# A nanobody against a DUF3800 domain-containing protein

A tryptophan marks this site on a DUF3800 domain-containing protein from the FCB group, forming an aromatic patch with a nearby phenylalanine on a largely helical surface. The binder is a 120-residue nanobody. All structures and changes in binding described here are computed, and none is measured.

Target sequence: MYLMYVDESGDTGLVNSPTRYFILTGIVFHELRWTNILSDLVAFRKSLRDSKGLKLREEIHAKDFINKPGALMRIQRNDRVDILKKCIVWLNSQSDVSVFSIVVDKQGKTGDIFELAWNALIMRFENTIRYKNFPGPQNADDRGIVFSDNTDGAKLTKLIRKMRHYNTIPNTGNLYGGGYRNMRLQYLIEDPIMRDSANSLMHQIADVTAYMIRQKYEPNAYMKKKAGQTMYKKLEDVALKVASKNNDFGLVEL

Starting nanobody: QVKLQQSGGGLVQPGGSLRLSCAASESLFRGGSLGWYRQAPGNQRELVATIFGGGAKDYADSVKGRFTISRDNAKNTVYLQMNNLEPGDTAVYYCNLFRLTGDMRDLDYWGQGTQVTVSS

Backbone model:
């Protein structure tokens, strides 16, 4: 079974939105890797405690880390940025982990940004399972499960249930001869599982990843000074290259 | 029973080099994250370098560019290569191994310590 941990950066609003881009990031690995990855993530957090004074129970939330640190002001801003970089470097070192992101440029778009982005993310996850394109363990009957943080859980659940009955995909290329086909979800089990990021270290890594990917497209002034626009390149070794046609970083630009 | 066996260390002149070693059993070493800490007299213990189970490395700012952490999985050993040593590097150096077991228990072991003295 494949586990996908999802977090977002930006918002889905089209009117008076503070952000142009909406990012969904999925971090995927097989359940047989779970104990080793979690053990290494706990070791990484202990290292941040011992080197930077970040307590184990203090949440890494990238936006707040930079702009609204609260009690984390005791950690210098440069050290808070360094923590975010170290999260990316740590993630890139993992074996049998895949990372991909949906990047929605909201400029000129109409319709539901949430559904557009989540449909794309779920289809990439589904198809990568279907075609056995994830690294690491592969079993003939492997399925997938989705863990999400800080999203509209009811809306996401409704979308995924709909996609199990009706998921119309345009036919492209000569193989299908044009028109549309119904690509119902066959490999995802259960409704999406909502996790509070304060209780999920893996979602905190997904949050940092989504934030750093958004800095490629619309960096804030401080992150620009810290080369934040190029931080996504440090994910080269874990990027799910089959997810994207136009780049090697698993960025699905919509 | 000794879980982590340290070797290396000693007296060296400023600008010199030393290599510290820390060996573990295969069962502890596999999937473990290993770190080096140091403690000078009158100071708190500080993290010097870490090599995570996934292979990521991290260094304290005071040693970055001078120290290199590495692991040899065939020998179940982690190394700290210390170059361009300074008197401020004088301390007792401890290796640490951390991992979670399959039943989510912490394994957190420390080596016996080794003295490093940088003096002219």
């Amino acid at each position: 079974m494949y586990l996908m941990y999802v977090d977002e950066s930006g918002d889905t609003g089209l009117v008076n939105s503070p952000t142009r881009y909406f990012i969904l990031t999925g971090i995927v690995f097989h359940e047989l890797r779970w104990t080793n990855i979690l053990s290494d993530l706990v070791a990484f957090r202990k290292s941040l405690r011992d080197s930077k004074g970040l307590k184990l129970r203090e949440e890494i939330h990238a936006k707040d880390f930079i702009n609204k640190p609260g009690a984390l002001m005791r950690i210098q801003r440069n050290d808070r940025v360094d923590i975010l970089k170290k999260c990316i470097v740590w993630l890139n070192s993992q074996s049998d982990v895949s990372v991909f992101s949906i990047v929605v440029d909201k400029q000129g778009k109409t319709g539901d940004i949430f559904e557009l982005a989540w449909n794309a993310l779920i289809m990439r996850f589904e198809n990568t399972i279907r075609y056995k394109n994830f690294p690491g363990p592969q079993n003939a009957d492997d399925r997938g499960i989705v863990f999400s943080d800080n999203t509209d859980g009811a809306k996401l659940t409704k979308l995924i249930r709909k996609m199990r009955h009706y998921n119309t995909i345009p036919n492209t290329g000569n193989l299908y001869g044009g028109g549309y086909r119904n690509m119902r979800l066959q490999y995802l089990i259960e409704d999406p599982i909502m996790r509070d990021s304060a209780n999920s270290l893996m979602h905190q890594i997904a949050d940092v990843t989504a934030y750093m990917i958004r800095q490629k497209y619309e960096p804030n002034a401080y992150m620009k000074k810290k080369a934040g626009q190029t931080m996504y390149k440090k994910l080269e070794d874990v990027a799910l290259k089959v997810a994207s046609k136009n780049n090697d970083f698993g960025l699905v630009e919509l | 029973q000794v879980k982590l066996q340290q070797s290396g260390g000693g007296l060296v002149q400023p600008g010199g080099s030393l290599r510290l070693s820390c060996a573990a059993s295969e069962s502890l070493f596999r999937g473990g994250s290993l770190g080096w800490y140091r403690q000078a007299p009158g100071n708190q213990r500080e993290l010097v370098a870490t090599i995570f189970g996934g292979g990521a490395k991290d260094y304290a700012d005071s040693v970055k560019g001078r120290f290199t952490i590495s692991r040899d999985n065939a020998k179940n050993t982690v190394y700290l290569q210390m170059n361009n040593l300074e008197p401020g590097d004088t301390a007792v150096y401890y290796c640490n191994l951390f991992r979670l077991t399959g039943d989510m228990r912490d394994l957190d072991y420390w080596g016996q310590g080794t003295q490093v003295t940088v003096s002219s």

Numbering runs sequentially along each chain and follows no antibody scheme. At the start, the binder's F52 in CDR2 rests against the target's W90, F44, A43 and S47, while CDR3 follows the helix from W34 to K46. Each variant is made from the best design so far, called the incumbent, and compared with it.

## CDR1 and CDR3 along the S39 to K46 stretch

The first swap is G to I at position 31, in CDR1, where the glycine only grazes the target's S39. Under this swap, predicted affinity drops sharply. The model finds no reliable placement for the variant, and so faint an original contact does not explain why. The starting design remains the incumbent.

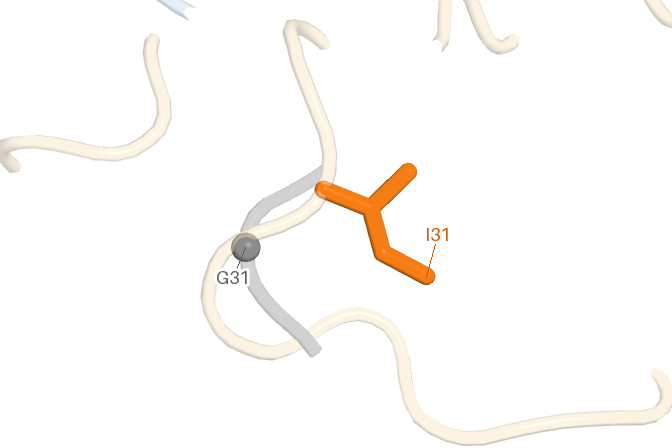
G to I at position 31, with no target residue near enough to draw; close-ups show the old side chain in gray, the new one in orange and target residues in blue. The close-ups each come from a single predicted structure, whose polar contacts are dashed; a bond that most other predictions lack is treated as absent in the text.

Next comes F to N at position 98, in CDR3, where the ring lies against the target's V42, A43 and K46. The resulting complex is predicted to be far less tight than the incumbent's. No dependable pose emerges. A small polar amide is probably a poor substitute for a ring that covers nonpolar side chains and the hydrocarbon stem of a lysine.

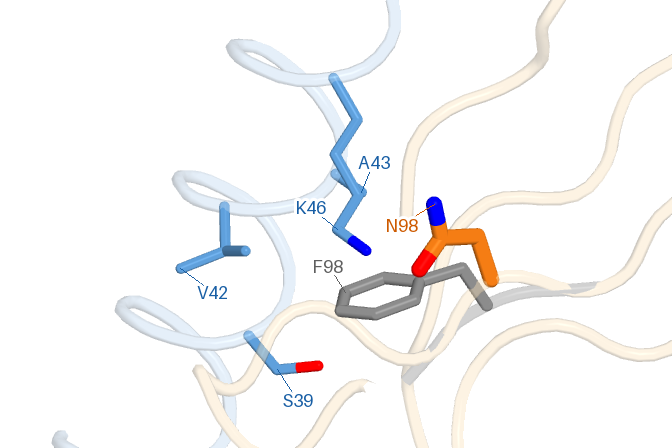
F to N at position 98, laid onto the earlier design's pose, with target S39, V42, A43 and K46.

F to V at position 98 replaces the same ring with a small hydrophobic group. The computed call is much weaker binding than the incumbent's. This variant cannot be placed with confidence either. Hydrophobicity alone seems insufficient, and the reach and flat face of phenylalanine are probably what span the patch. F98 stays.

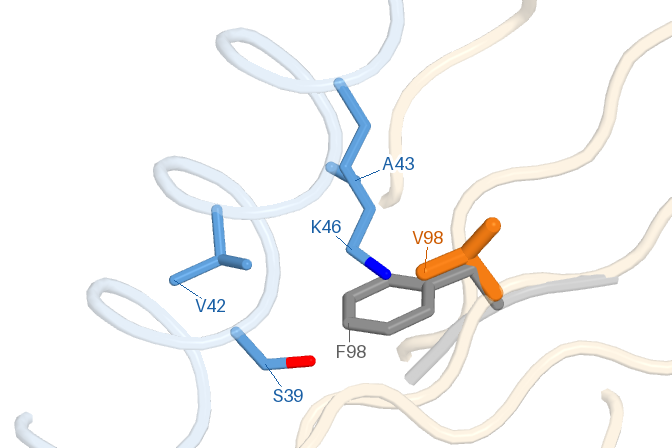
F to V at position 98, laid onto the earlier design's pose, with target S39, V42, A43 and K46.

## Around the target's D40

G to A at position 53 adds a methyl group in CDR2, where the glycine backbone hydrogen-bonds to the target's D40. The variant probably binds better, according to the prediction. A53 keeps the backbone bond and also nestles against D40. The methyl likely adds close contact and may steady the loop. This variant becomes the incumbent.

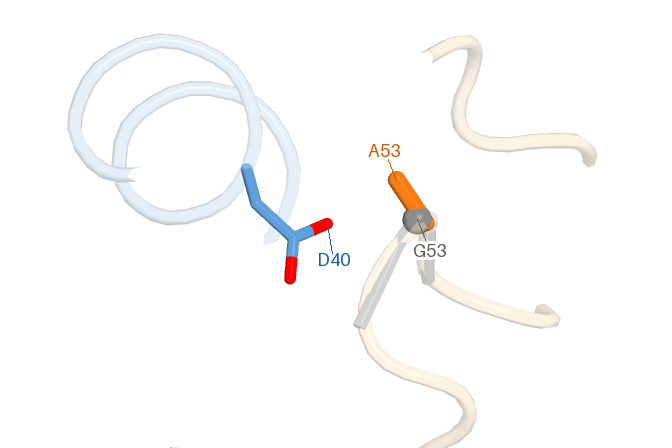
G to A at position 53, beside target D40.

S to A at position 33, in CDR1, removes the hydroxyl from a serine that also hydrogen-bonds to D40. Relative to the incumbent, the swap makes the modelled interaction stronger. A33 only brushes the target's D40 and A43, so the contacts offer no clear reason. One possibility is that the serine's bond does not repay the cost of stripping water from its hydroxyl. A33 is carried forward with A53.

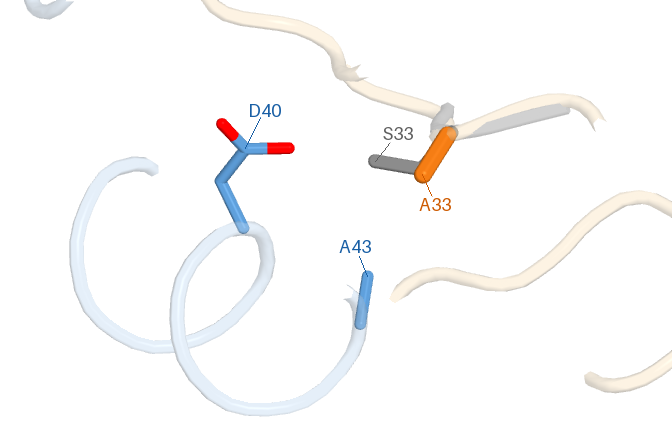
S to A at position 33, with target D40 and A43.

## The flanks at K86 and K46

The next variant combines D to N at position 58, in CDR2, with M to L at position 104, in CDR3. D58 leans on the target's K86 and forms a salt bridge with it, while M104 sits against the target's W34 and L38. Under these swaps, computed affinity falls steeply. There is no trustworthy pose to inspect. Losing the charge pair is a plausible cause, but this variant cannot separate the two swaps, and neither is kept.

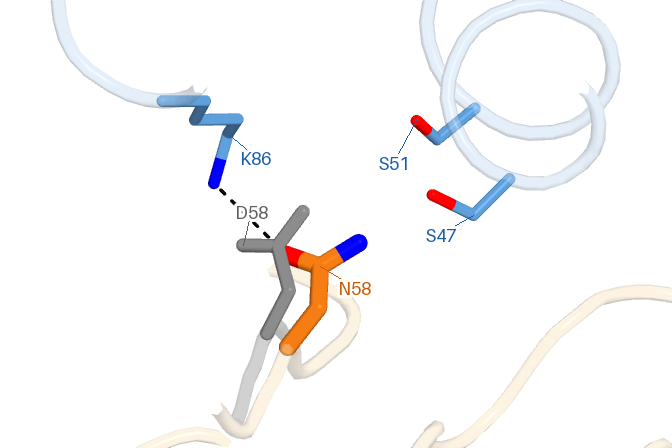
D to N at position 58, with target S47, S51 and K86.

Within CDR3, R to L at position 99 is paired with D to E at position 106. R99 makes only glancing contact with the target's S39, and D106 forms a salt bridge with the target's K46. This complex is predicted to be about as tight as the incumbent's. L99 remains marginal and E106 keeps the bridge, although the binder's D108 loses its own bridge to K46. Either acid appears able to serve the lysine from position 106. The incumbent stands.

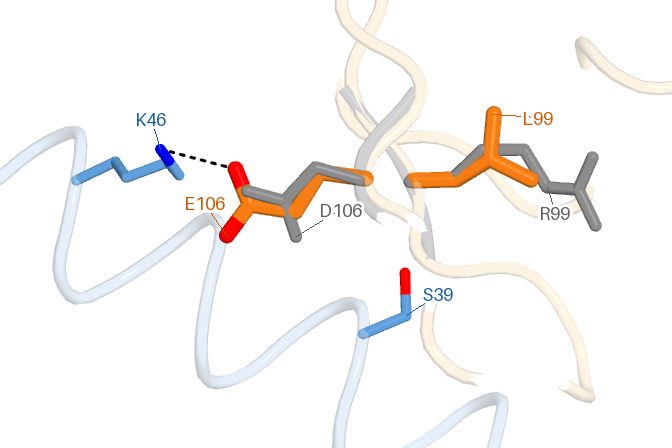
D to E at position 106 and R to L at position 99, with target S39 and K46.

A to K at position 53 comes together with F to V at position 98. The alanine touches and backbone-bonds to the target's D40, and the phenylalanine covers the target's V42, A43 and K46. The predicted call is greatly weakened binding. The model settles on no convincing arrangement. Valine at 98 has already had this effect alone, so it could account for the loss. Lysine might in principle pair with D40, but it does not rescue this variant, and its own effect is unknown.

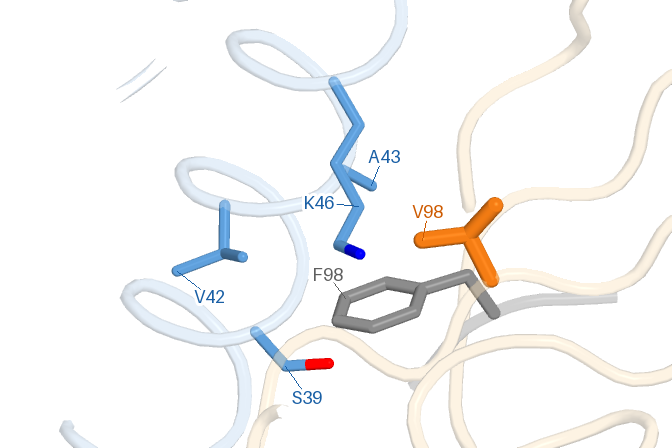
F to V at position 98, laid onto the earlier design's pose, with target S39, V42, A43 and K46.

D to N at position 58 now appears alone, replacing the salt-bridge partner of the target's K86 with a neutral group of similar shape. The prediction is that this variant probably binds far worse. Its placement is uncertain, and the swap is evidently enough to cause a large loss without the change at 104. With the rest of the binder as it stands, the charge pair may help hold the pose.

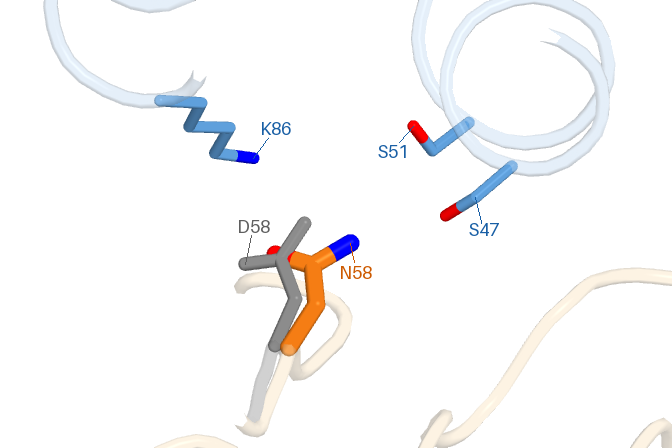
D to N at position 58, laid onto the earlier design's pose, with target S47, S51 and K86.

D to G at position 58 removes the side chain that meets K86 altogether. Relative to the incumbent, this makes the predicted interaction much weaker. Again no reliable pose is found. Glycine offers neither a charge nor any substitute side-chain contact, which may explain the loss. The incumbent keeps D58.

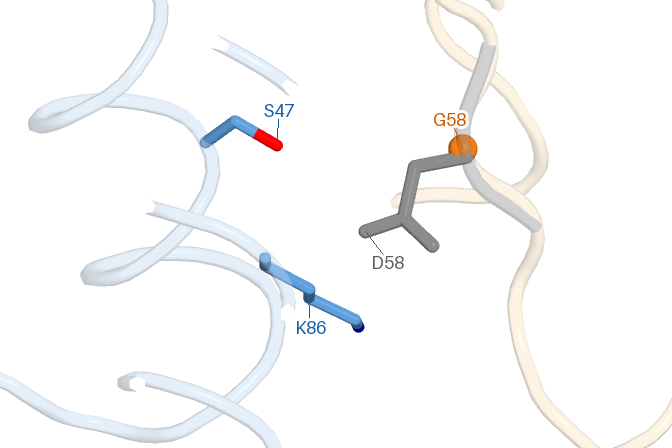
D to G at position 58, laid onto the earlier design's pose, with target S47 and K86.

## The CDR3 tip, from W34 to S39

T to D at position 101 is combined with M to L at position 104. The threonine skims the target's T35, and the methionine lies against the target's W34 and L38. Under this pair, modelled affinity hardly moves. D101 is just as peripheral, and L104 keeps the contact with W34 but gives up L38. Leucine seems an acceptable hydrophobic partner for the tryptophan, unless the two swaps offset each other. Neither is carried forward.

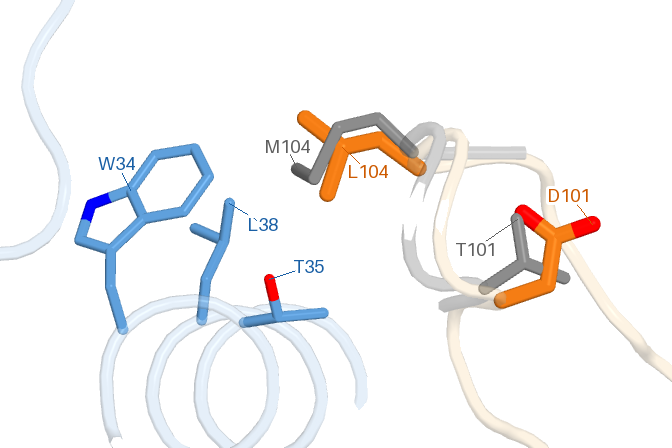
M to L at position 104 and T to D at position 101, with target W34, T35 and L38.

L to F at position 100 enlarges a residue that, in the incumbent, touches the target's L38 and S39 and bonds to S39 through its backbone. The complex is expected to be far less tight than the incumbent's. Yet F100 retains all of this and also reaches the target's V42, so the contacts do not explain the result. The rigid ring may strain the loop or fit the helix less comfortably. L100 stays.

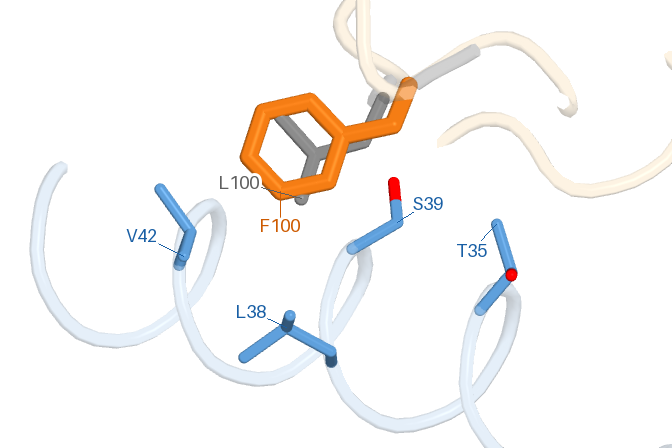
L to F at position 100, with target T35, L38, S39 and V42.

G to E at position 102 puts a side chain where glycine has only a faint contact with the target's T35. The computed call is improved binding over the incumbent. E102 lies against T35 and hydrogen-bonds to it. Glutamate probably suits this edge because it is long enough to reach the threonine and can accept a bond from its hydroxyl. This variant is the new incumbent.

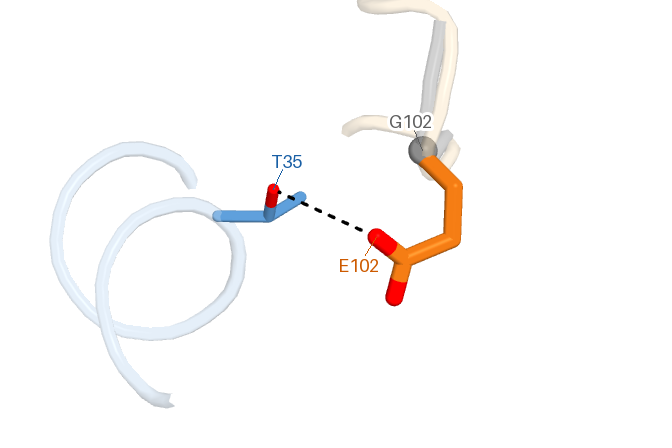
G to E at position 102, beside target T35.

## The CDR1 and CDR2 edges

G to A at position 31 is the smallest possible addition to the glycine that grazes the target's S39. The variant probably binds worse, in the model's estimate. A31 still only skims S39. Elsewhere, the binder's framework D61 gains a salt bridge to the target's K52 but also comes near the like-charged D79. These contacts do not clearly explain the loss. Alanine may cost the loop some of glycine's freedom without gaining a partner in return. The swap is dropped.

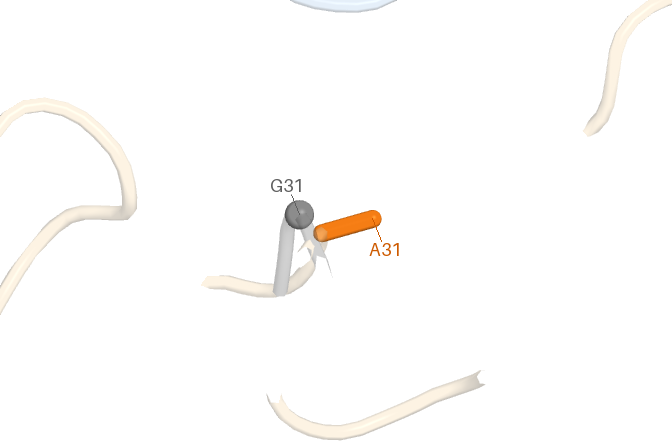
G to A at position 31, with no target residue near enough to draw.

G to H at position 31 is joined by D to N at position 58. The old residues provide the light touch on the target's S39 and the contact and salt bridge with the target's K86. Relative to the incumbent, the pair makes the predicted interaction stronger. H31 rests on the target's N36 and hydrogen-bonds to it, while N58 stays against K86 and bonds to the target's S47 and S51. The binder's T50 now touches and bonds to S47, and its L47 reaches S51. At the target's D40, A53 loses its side-chain contact and G54 its backbone bond.

These changes suggest a small shift in pose, in which new polar contacts make up for the salt bridge. N58 alone fares very poorly in an earlier incumbent, so its effect apparently depends on context. H31 is never tested alone and E102 is now present too, so neither swap can take sole credit. Both are kept.

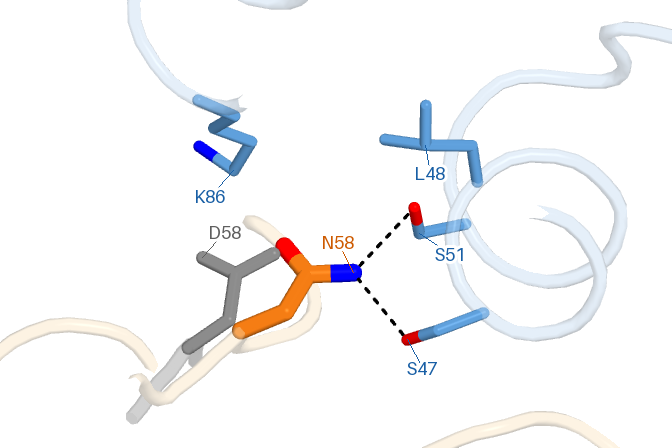
D to N at position 58, with target S47, L48, S51 and K86.

## The resulting design

This last variant is the best overall, carrying H31, A33, A53, N58 and E102. It is predicted to bind far better than the starting nanobody, and its interface is modelled with confidence.

Final nanobody: QVKLQQSGGGLVQPGGSLRLSCAASESLFRHGALGWYRQAPGNQRELVATIFAGGAKNYADSVKGRFTISRDNAKNTVYLQMNNLEPGDTAVYYCNLFRLTEDMRDLDYWGQGTQVTVSS

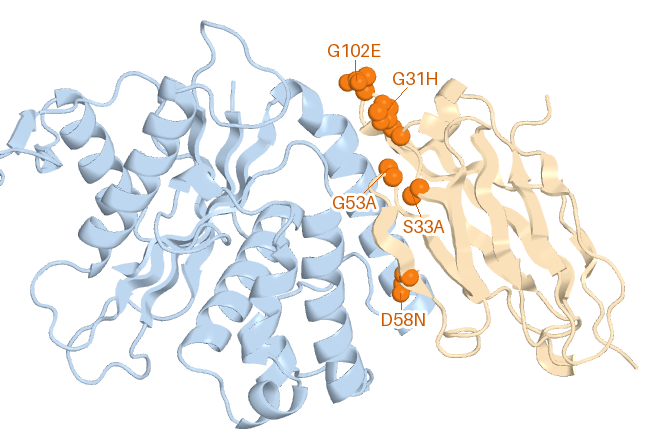
The whole final complex, with the target in pale blue, the binder in pale orange and side chains that differ from the start as orange spheres.

## What this target wants

The predictions favor a hydrophobic center: phenylalanine at binder position 98 over the target's V42, A43 and K46, leucine at 100 against L38 and S39, and methionine or perhaps leucine at 104 against W34. The binder's F52 on the W90 patch and Y37 on the target's D50 persist from start to finish, though neither is varied. Near the target's D40, alanine is favored at 33 and 53, with the backbone bond from 53 preserved.

At the rim, the predictions favor polar side chains that reach a partner: glutamate at 102 for the target's T35 and an acid at 106 for K46. Position 58 does well either as aspartate facing K86 or as asparagine bonding to S47 and S51, the latter only in the design that also has E102 and sets H31 against N36. They argue against shrinking F98, enlarging L100 to phenylalanine, placing alanine or isoleucine at 31, and removing the charge at 58 without compensating contacts.